Designing a nanobody against a Neglectibacter timonensis lipoprotein

A single phenylalanine stands out at the site considered here, as its only aromatic residue and the only one on a helix. Most of the rest lies in two loops that mix small polar, charged and aliphatic side chains, with a few further residues on strands. The target is a lipoprotein from Neglectibacter timonensis, possibly just one domain of it, and the binder is a nanobody (VHH).

Target sequence: MMKKSYFSLFLLTAALLLTGCAADKSAGPELRTYAYTASEEPVKPTLQFQEDGQFQFSYSVLSSQILCGAYEVQDDSLLLKAEGDSGIYVFRLNGEFLTFDAKASPKLPGFASIPDGAVFR

Starting nanobody: QVQLVESGGGSVQAGGSLRLSCAASGVIVSTAILGWFRQAPGKQREFVAAIDNATGKAYYADSVKGRFTITRDNAKNTMYLQMDSLKPEDTAVYYCNAAVQVAEYIYQRYWGQGTQVTVSS

The two are predicted to dock like this:
């Protein structure tokens, strides 16, 4: 007595469920001004990010220059590609905060007081 | 809105003195940072001196310490730069600057038109 043989159906639902999330959370910085609030300077250093992928880094009121350029995110690193051969400044993305990586960044002028690990909030 | 007008520039022999004035019109808040910057031909604009309007504390670039003195007269809304023992390398256009706080951690910078200082050897 031969019953109809049904093919075993592989339940690939787990694999399909793993491919169902196409949208990532934004990995980049917020489009606002971050400040190094622990600075002893009368005017705090700031970072600002714009929708067009540009940044402005004001590292000291004692400088007439604001570093500007494009930024890029690589994992938890934020790379600020400053225009005019001014180098690439590196920050770490830490949720709502940015942490300055002075060892991976060009040296700022001696009057700029932004230590390694400075938190921009 | 703040407008800044420099005066007192000119030509002088090395070892001479000049006094620059910066007259402000508009509102200068007590937390403003007032300063002088300069730009020599082919060079970036550089910090010279600043004064914290609230505390009266002065800041100087290393190249001018002991030779230049920044002061302010808040009643006249005027800032001064006394430049003594002038050197040919002090030749530049000198710009007055105000960094005025417009929000928490946000400053608006205002610049004068500049005044030429020429020091002949």
């Amino acid at each position: 007595m031969m019953k109809k043989s049904y093919f075993s159906l592989f339940l690939l639902t787990a694999a399909l469920l793993l491919t169902g999330c196409a949208a990532d959370k934004s990995a980049g910085p917020e489009l606002r001004t971050y400040a190094y609030t622990a600075s002893e300077e009368p005017v705090k250093p700031t970072l600002q990010f714009q929708e067009d992928g540009q940044f402005q880094f004001s590292y000291s009121v004692l400088s007439s220059q604001i570093l500007c350029g494009a930024y890029e995110v690589q994992d938890d690193s934020l790379l600020l590609k400053a225009e005019g051969d001014s180098g690439i400044y590196v920050f770490r993305l830490n949720g709502e905060f940015l942490t300055f990586d002075a060892k991976a960044s060009p040296k700022l002028p001696g009057f700029a007081s932004i230590p390694d690990g400075a938190v921009f909030r | 809105q703040v407008q800044l007008v420099e005066s007192g520039g000119g030509s002088v022999q090395a070892g001479g003195s000049l006094r620059l004035s910066c007259a402000a019109s508009g509102v200068i808040v007590s937390t403003a940072i007032l300063g002088w910057f300069r730009q020599a031909p082919g060079k970036q604009r550089e910090f010279v001196a600043a004064i914290d309007n609230a505390t009266g504390k002065a800041y100087y670039a290393d190249s001018v310490k002991g030779r230049f003195t920044i002061t302010r007269d808040n009643a006249k809304n005027t800032m001064y730069l006394q430049m003594d023992s002038l050197k040919p390398e002090d030749t530049a256009v000198y710009y007055c600057n105000a960094a005025v706080q417009v929000a928490e951690y946000i400053y608006q910078r205002y610049w004068g038109q500049g005044t030429q200082v020429t020091v002949s050897s």

All structures and binding changes here come from computation, and none has been measured in the lab. Residues are numbered sequentially along each chain, not by an antibody scheme. Mutations are always in the nanobody, and each variant is made from and compared with the template, meaning the best design so far. The first template is the starting nanobody, which the prediction cannot place on the target with confidence.

1. Y105I, in CDR3, is predicted to weaken binding. It trades an aromatic ring and its hydroxyl for a shorter, branched hydrocarbon. Neither version has a reliable position on the target, so there are no contacts to explain the difference. The template keeps Tyr105.

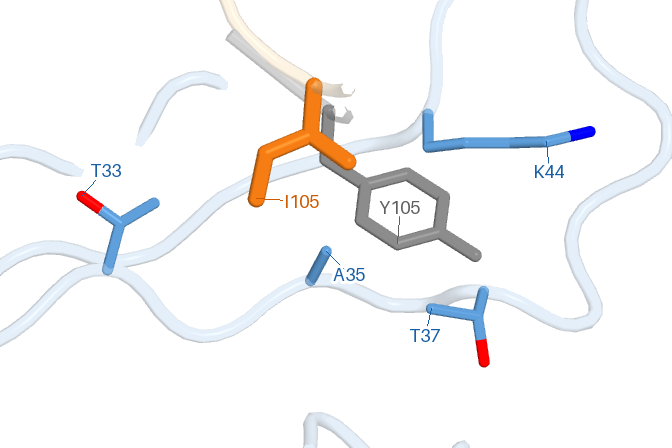
Y105I near target Thr33, Ala35, Thr37 and Lys44, with the old side chain in gray, the new one in orange and target residues in blue. Throughout, dashed lines are the polar contacts of just the one model drawn; the text follows the consensus of the predictions, so the two can differ.

2. With Y107H, also in CDR3, computed binding goes up sharply. The nanobody now settles into a credible pose, with His107 resting against target Val43. Histidine keeps a flat ring to lay on the valine but is smaller and more polar than tyrosine, which may suit a spot between the target's charged Glu41 and Lys44. That is only an inference, since the earlier pose is too uncertain to compare. This variant becomes the template.

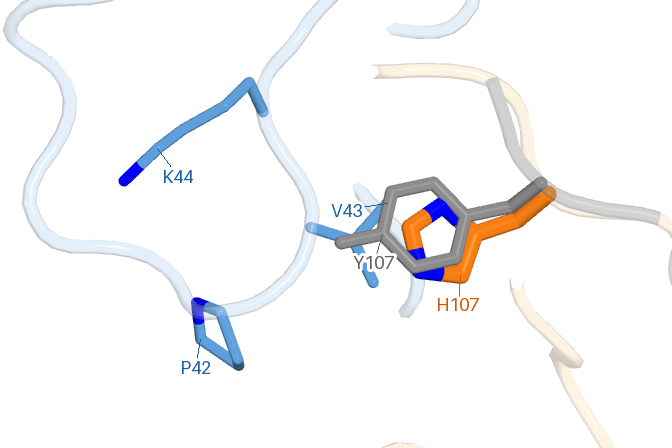
Y107H with target Pro42, Val43 and Lys44.

3. A99R, in CDR3, is predicted to be harmful. Ala99 only grazes target Val61, whereas Arg99 packs against it and hydrogen bonds to its backbone. Meanwhile the nanobody's Arg109 loses its own bond to that backbone, turning to the backbone of target Ser64 and the side of target Ile66, and the nanobody's Tyr59 leaves target Leu62. The new arginine seems to displace an existing partner, so an attractive local contact need not be a net gain. Ala99 stays.

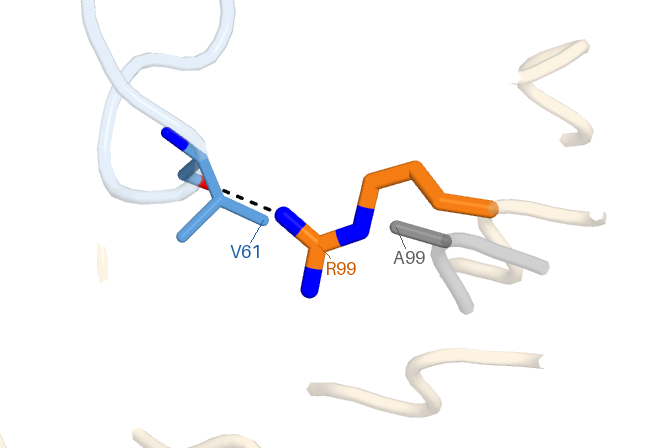
A99R with target Val61.

4. Computed binding goes down with D52P in CDR2. Asp52 makes only light contact with target Pro42, and Pro52 packs on it more fully, so the contacts do not account for the loss. Proline restricts the backbone and removes a carboxylate that could help organize the loop, and either might matter. The mutation is dropped.

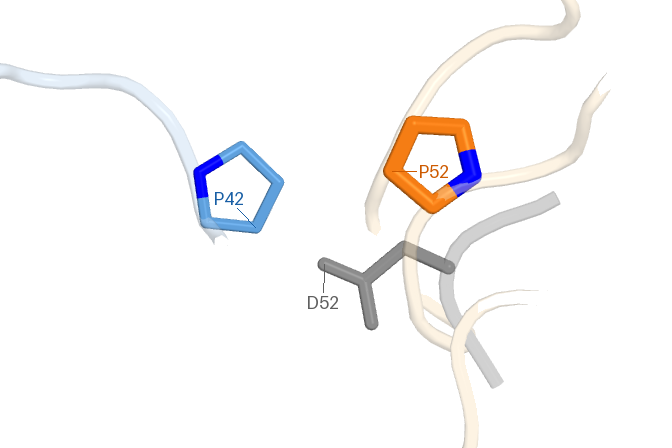
D52P with target Pro42.

5. Y105I, this time on the His107 template, is predicted to weaken binding greatly. The nanobody's Tyr105 lies across target Ala35, Thr37 and Lys44, and with isoleucine there the complex no longer has a dependable pose. A broad ring can cover small side chains and the hydrocarbon stem of a lysine at once, and isoleucine probably lacks that reach. Tyr105 is retained.

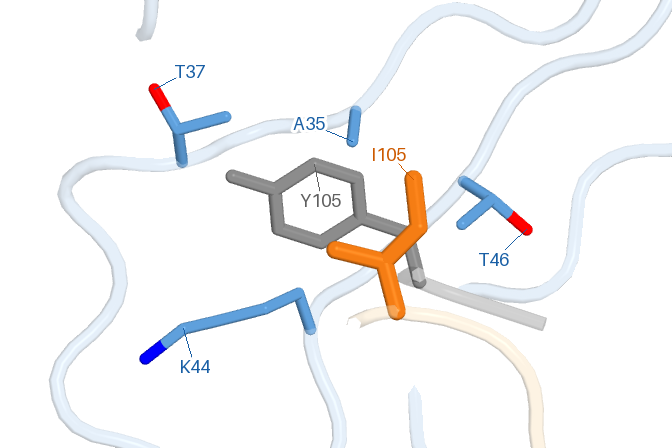
Y105I with target Ala35, Thr37, Lys44 and Thr46.

6. The pair V29I+H107Y lowers computed binding. Position 29, in CDR1, has no consistent contact with the target as either valine or isoleucine, and the restored Tyr107 sits on target Val43 just as histidine does. The result agrees with the earlier preference for histidine, although V29I may contribute. It also shows that either ring can touch Val43, so that contact alone does not explain the preference. The template is unchanged.

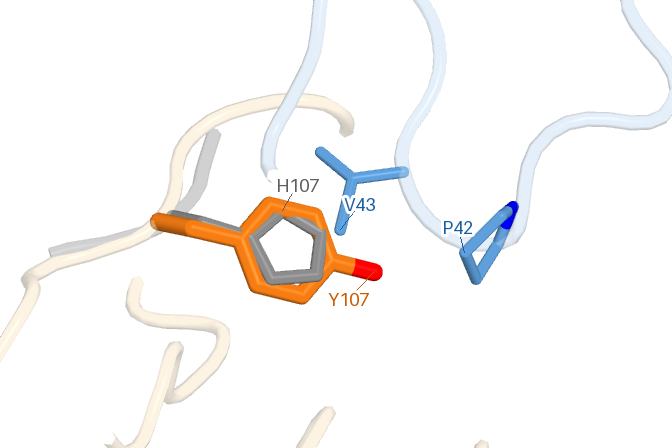
H107Y, from the V29I+H107Y variant, with target Pro42 and Val43.

7. I33R, in CDR1, is predicted to be very harmful. The nanobody's Ile33 touches both target Pro42 and Val61, spanning the two loops of the site, and with arginine the prediction can no longer settle on a pose. A long, charged side chain is plausibly hard to fit between these nonpolar residues, even with target Glu41 nearby. Ile33 remains in the template.

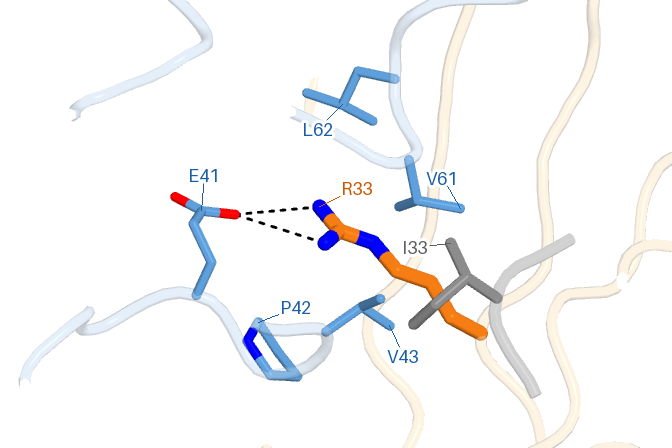
I33R with target Glu41, Pro42, Val43, Val61 and Leu62.

8. T31I+Y59R is predicted to strengthen binding. In CDR2, Tyr59 packs on target Leu62, and Arg59 keeps that contact while adding a salt bridge to target Glu41. Arginine suits such a pair of neighbours, offering a hydrocarbon stem to the leucine and a positive tip to the glutamate. Position 31, in CDR1, stays out of regular contact before and after. Arg59 is the likelier source of the gain, but this variant does not separate the two mutations. Both go into the template.

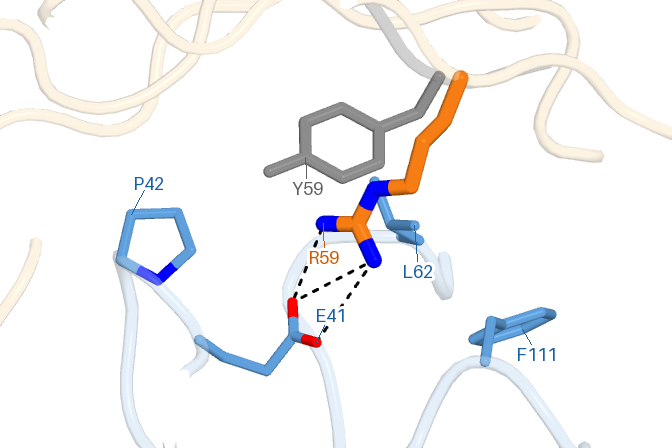
Y59R, from the T31I+Y59R variant, with target Glu41, Pro42, Leu62 and Phe111.

9. R59K sends computed binding down. Lys59 still forms the salt bridge with target Glu41 but no longer packs on Leu62. In the nanobody framework, Phe47 gains contact with target Phe111, while Phe37 and Arg45 lose their packing on target Ser64. Positive charge alone appears insufficient, and arginine's longer, flatter end may help it serve both neighbours. Arg59 stays.

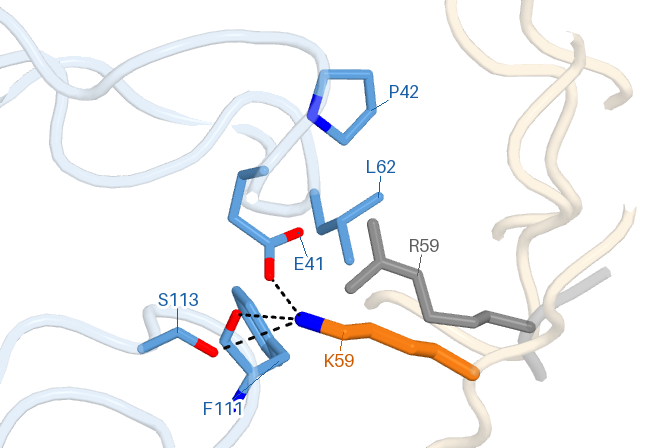
R59K with target Glu41, Pro42, Leu62, Phe111 and Ser113.

10. R59N is predicted to weaken binding. Asn59 holds on to target Leu62, but being short and neutral it cannot form the salt bridge with Glu41. This complements the lysine result: each replacement keeps one of arginine's two contacts, and neither matches it. The template again keeps Arg59.

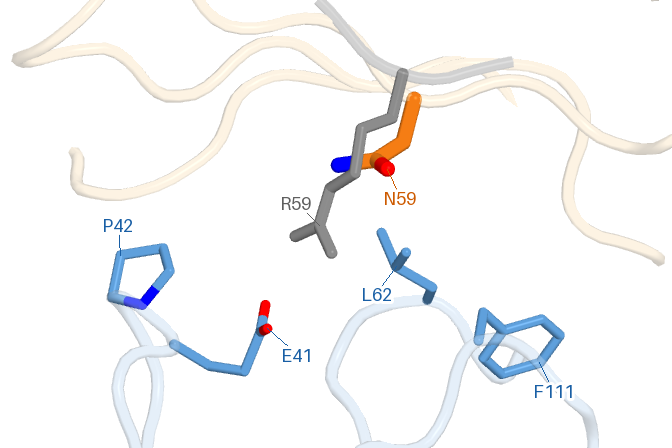
R59N with target Glu41, Pro42, Leu62 and Phe111.

11. For A99V+R109K, both in CDR3, computed binding falls. Val99 packs on target Val61, where alanine only brushes Val43 and Val61. Arg109 packs on Val61 too and hydrogen bonds to the target backbone at both Val61 and Ser63; Lys109 keeps the packing but only the Val61 bond. Elsewhere, the nanobody's Phe47 and Arg59 pick up target Phe111 and its His107 reaches Val61, while its Ile33 leaves Val61 and its Phe37 and Arg45 lose packing on Ser64. Lysine's single amine may be less able to span two backbone sites, though the larger residue at 99 could also drive the rearrangement. Neither mutation is kept.

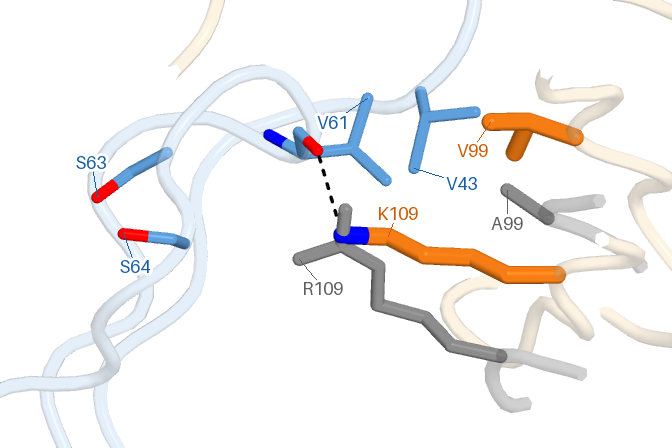
A99V+R109K with target Val43, Val61, Ser63 and Ser64.

12. R109F alone is predicted to weaken binding severely. Arginine's bonds to the backbone of target Val61 and Ser63 are beyond a phenyl ring, which has no donor groups, and the pose becomes unreliable. Although valine is hydrophobic, this part of the target apparently needs a partner for its exposed backbone, and the ring's rigid bulk may add to the trouble. Arg109 stays.

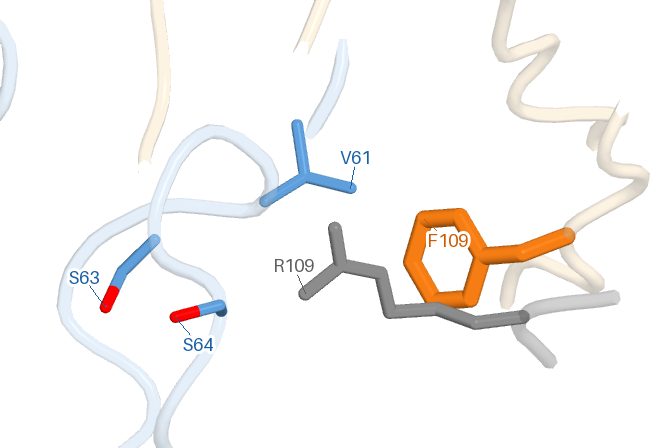
R109F with target Val61, Ser63 and Ser64.

13. R59P is predicted to be harmful. Pro59 still packs on target Leu62, but the salt bridge to Glu41 is gone, as with asparagine. Proline also removes a backbone NH and may strain this stretch of the nanobody, though the missing charge pair is the simpler explanation. The template does not change.

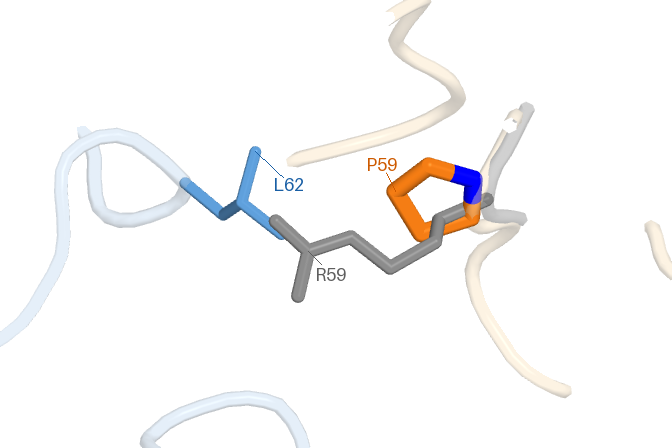
R59P with target Leu62, shown with the previous binder overlaid on the new pose.

14. With A99I+R109L, computed binding goes down. Ile99 packs on target Val61 more fully than alanine, but Leu109 has no lasting contact with the target, so both backbone hydrogen bonds disappear. The nanobody shifts: its Ile33 moves from target Val61 to Leu62, its Ala50 also meets Leu62, and its Phe47 reaches target Phe111, while its Phe37 and Arg45 give up packing on Ser64. The new hydrophobic contacts do not seem to repay what is lost, although the cost cannot be divided between the mutations. Both are discarded.

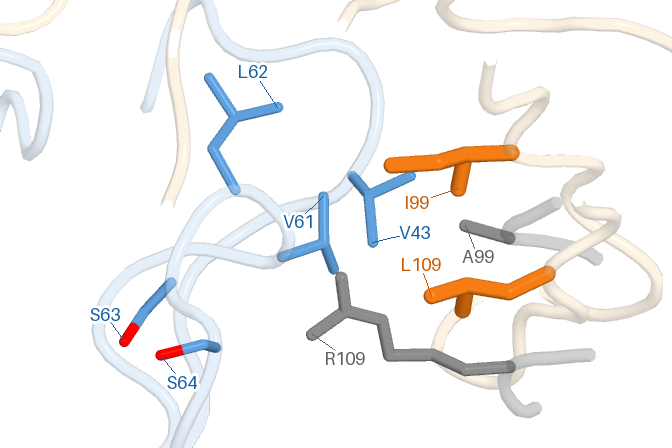
A99I+R109L with target Val43, Val61, Leu62, Ser63 and Ser64.

15. R59L+Y105E brings a large drop in computed binding. Leu59 loses the salt bridge to target Glu41 and hardly reaches Leu62. Glu105 retains contact with target Lys44 but uncovers Ala35 and Thr37, and despite the opposite charges it forms no salt bridge with the lysine. Two parts of the interface thin out together, and either may carry much of the loss. Arg59 and Tyr105 remain.

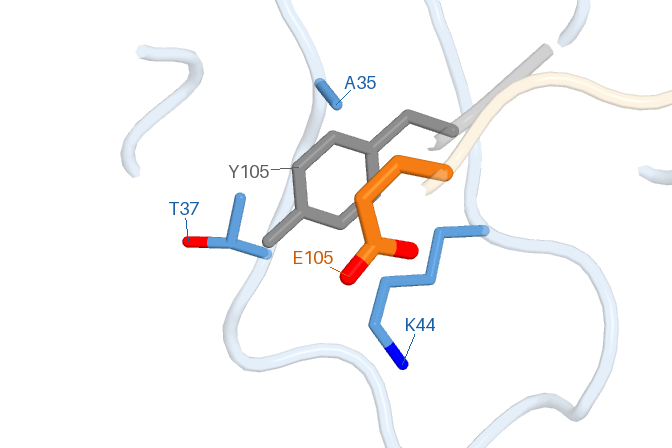
Y105E, from the R59L+Y105E variant, with target Ala35, Thr37 and Lys44.

16. I33N, in CDR1, is predicted to be helpful. Asn33 packs against target Pro42 and Val61 just as isoleucine does, with no new hydrogen bond, so the contacts leave the gain unexplained. Taken with the arginine result, it suggests that a compact shape matters more here than hydrophobicity. This variant becomes the template.

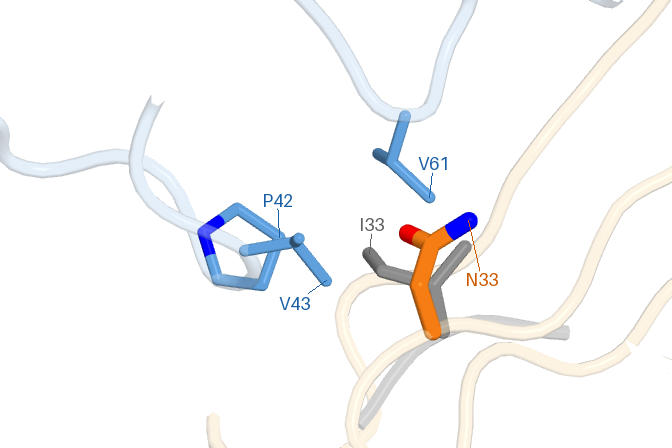
I33N with target Pro42, Val43 and Val61.

17. A32N+R59Y is predicted to weaken binding markedly. In the template, Ala32 of CDR1 lightly touches target Pro42 and Val43, and Arg59 engages Glu41 and Leu62; the variant has no trustworthy pose. Tyrosine cannot make the salt bridge, but earlier designs hold a pose with Tyr59, so crowding by Asn32 may also be involved. The two effects are not separated, and neither mutation is carried forward.

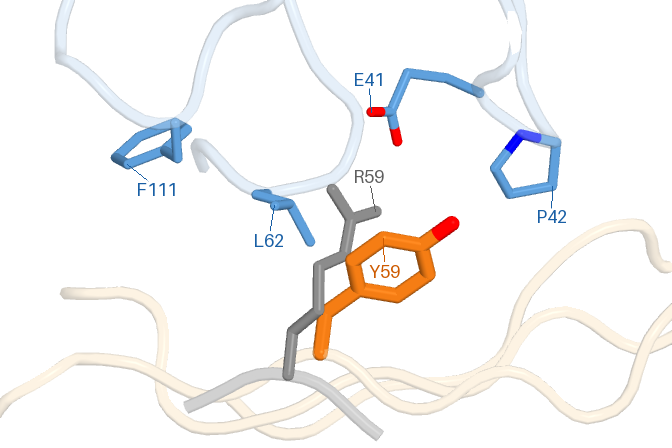
R59Y, from the A32N+R59Y variant, with target Glu41, Pro42, Leu62 and Phe111.

18. R109I lowers computed binding. Ile109 only skims target Val61 and offers no side-chain donor for the backbone of Val61 or Ser63. As with phenylalanine, a purely nonpolar side chain appears unable to stand in for arginine, though the predicted cost is smaller here. The template keeps Arg109.

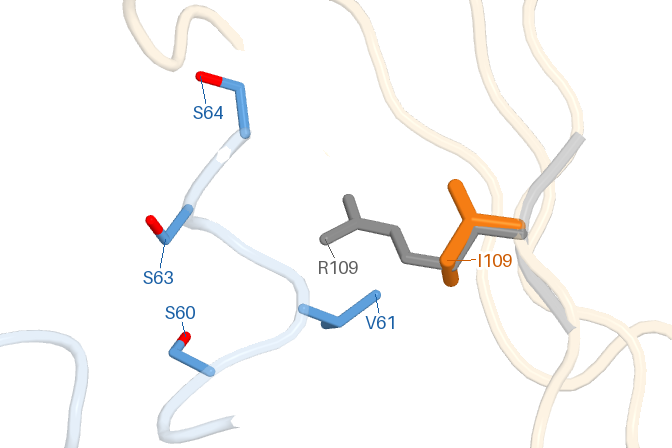
R109I with target Ser60, Val61, Ser63 and Ser64.

The best design overall is variant 16, which carries T31I+I33N+Y59R+Y107H. It is predicted to bind far better than the starting nanobody, and its interface is modelled with confidence.

Final nanobody: QVQLVESGGGSVQAGGSLRLSCAASGVIVSIANLGWFRQAPGKQREFVAAIDNATGKARYADSVKGRFTITRDNAKNTMYLQMDSLKPEDTAVYYCNAAVQVAEYIHQRYWGQGTQVTVSS

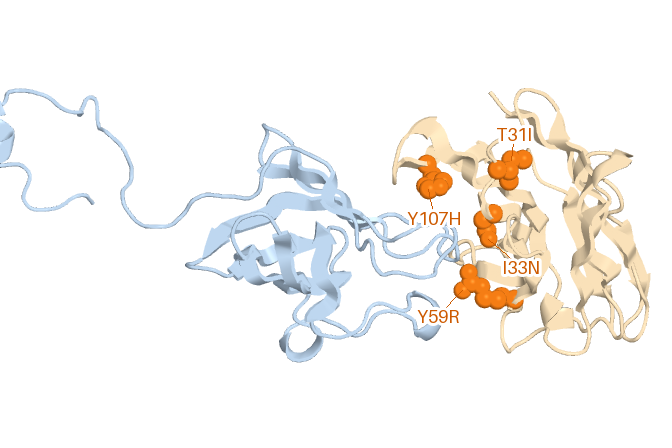
The whole final complex, with the target in pale blue, the nanobody in pale orange and the side chains that differ from the start as orange spheres.

For this target, the predictions favor a binder that grips both loops, Glu41 to Lys44 and Ser60 to Gln65, with two arginines doing double duty. The nanobody's Arg59 pairs with target Glu41 while packing on Leu62, and its Arg109 bonds to the backbone of target Val61 and Ser63 while packing on Val61. They also favor a broad ring at nanobody position 105, tyrosine here, over target Ala35, Thr37 and Lys44, histidine at 107 against target Val43, and a compact asparagine at 33 between target Pro42 and Val61. Ile31 comes along without a demonstrated role.

The framework supplies much of the remaining interface, though it is never mutated here. The nanobody's Phe37 and Phe47 cover target Leu62, its Phe37, Arg45 and Trp111 surround target Ser64, and its Gln44 hydrogen bonds to target Gln65. Target Phe111 is a less useful aim, since every variant that gains contact with it also loses packing on Ser64 and has lower computed binding.

The predictions argue against replacing either arginine, even with lysine, and against arginine at 33, proline at 52 or a non-aromatic residue at 105. Position 99 looks best left as alanine, although only arginine is tested there alone. Above all, they favor preserving the existing salt bridge and backbone hydrogen bonds over adding hydrophobic contact at their expense.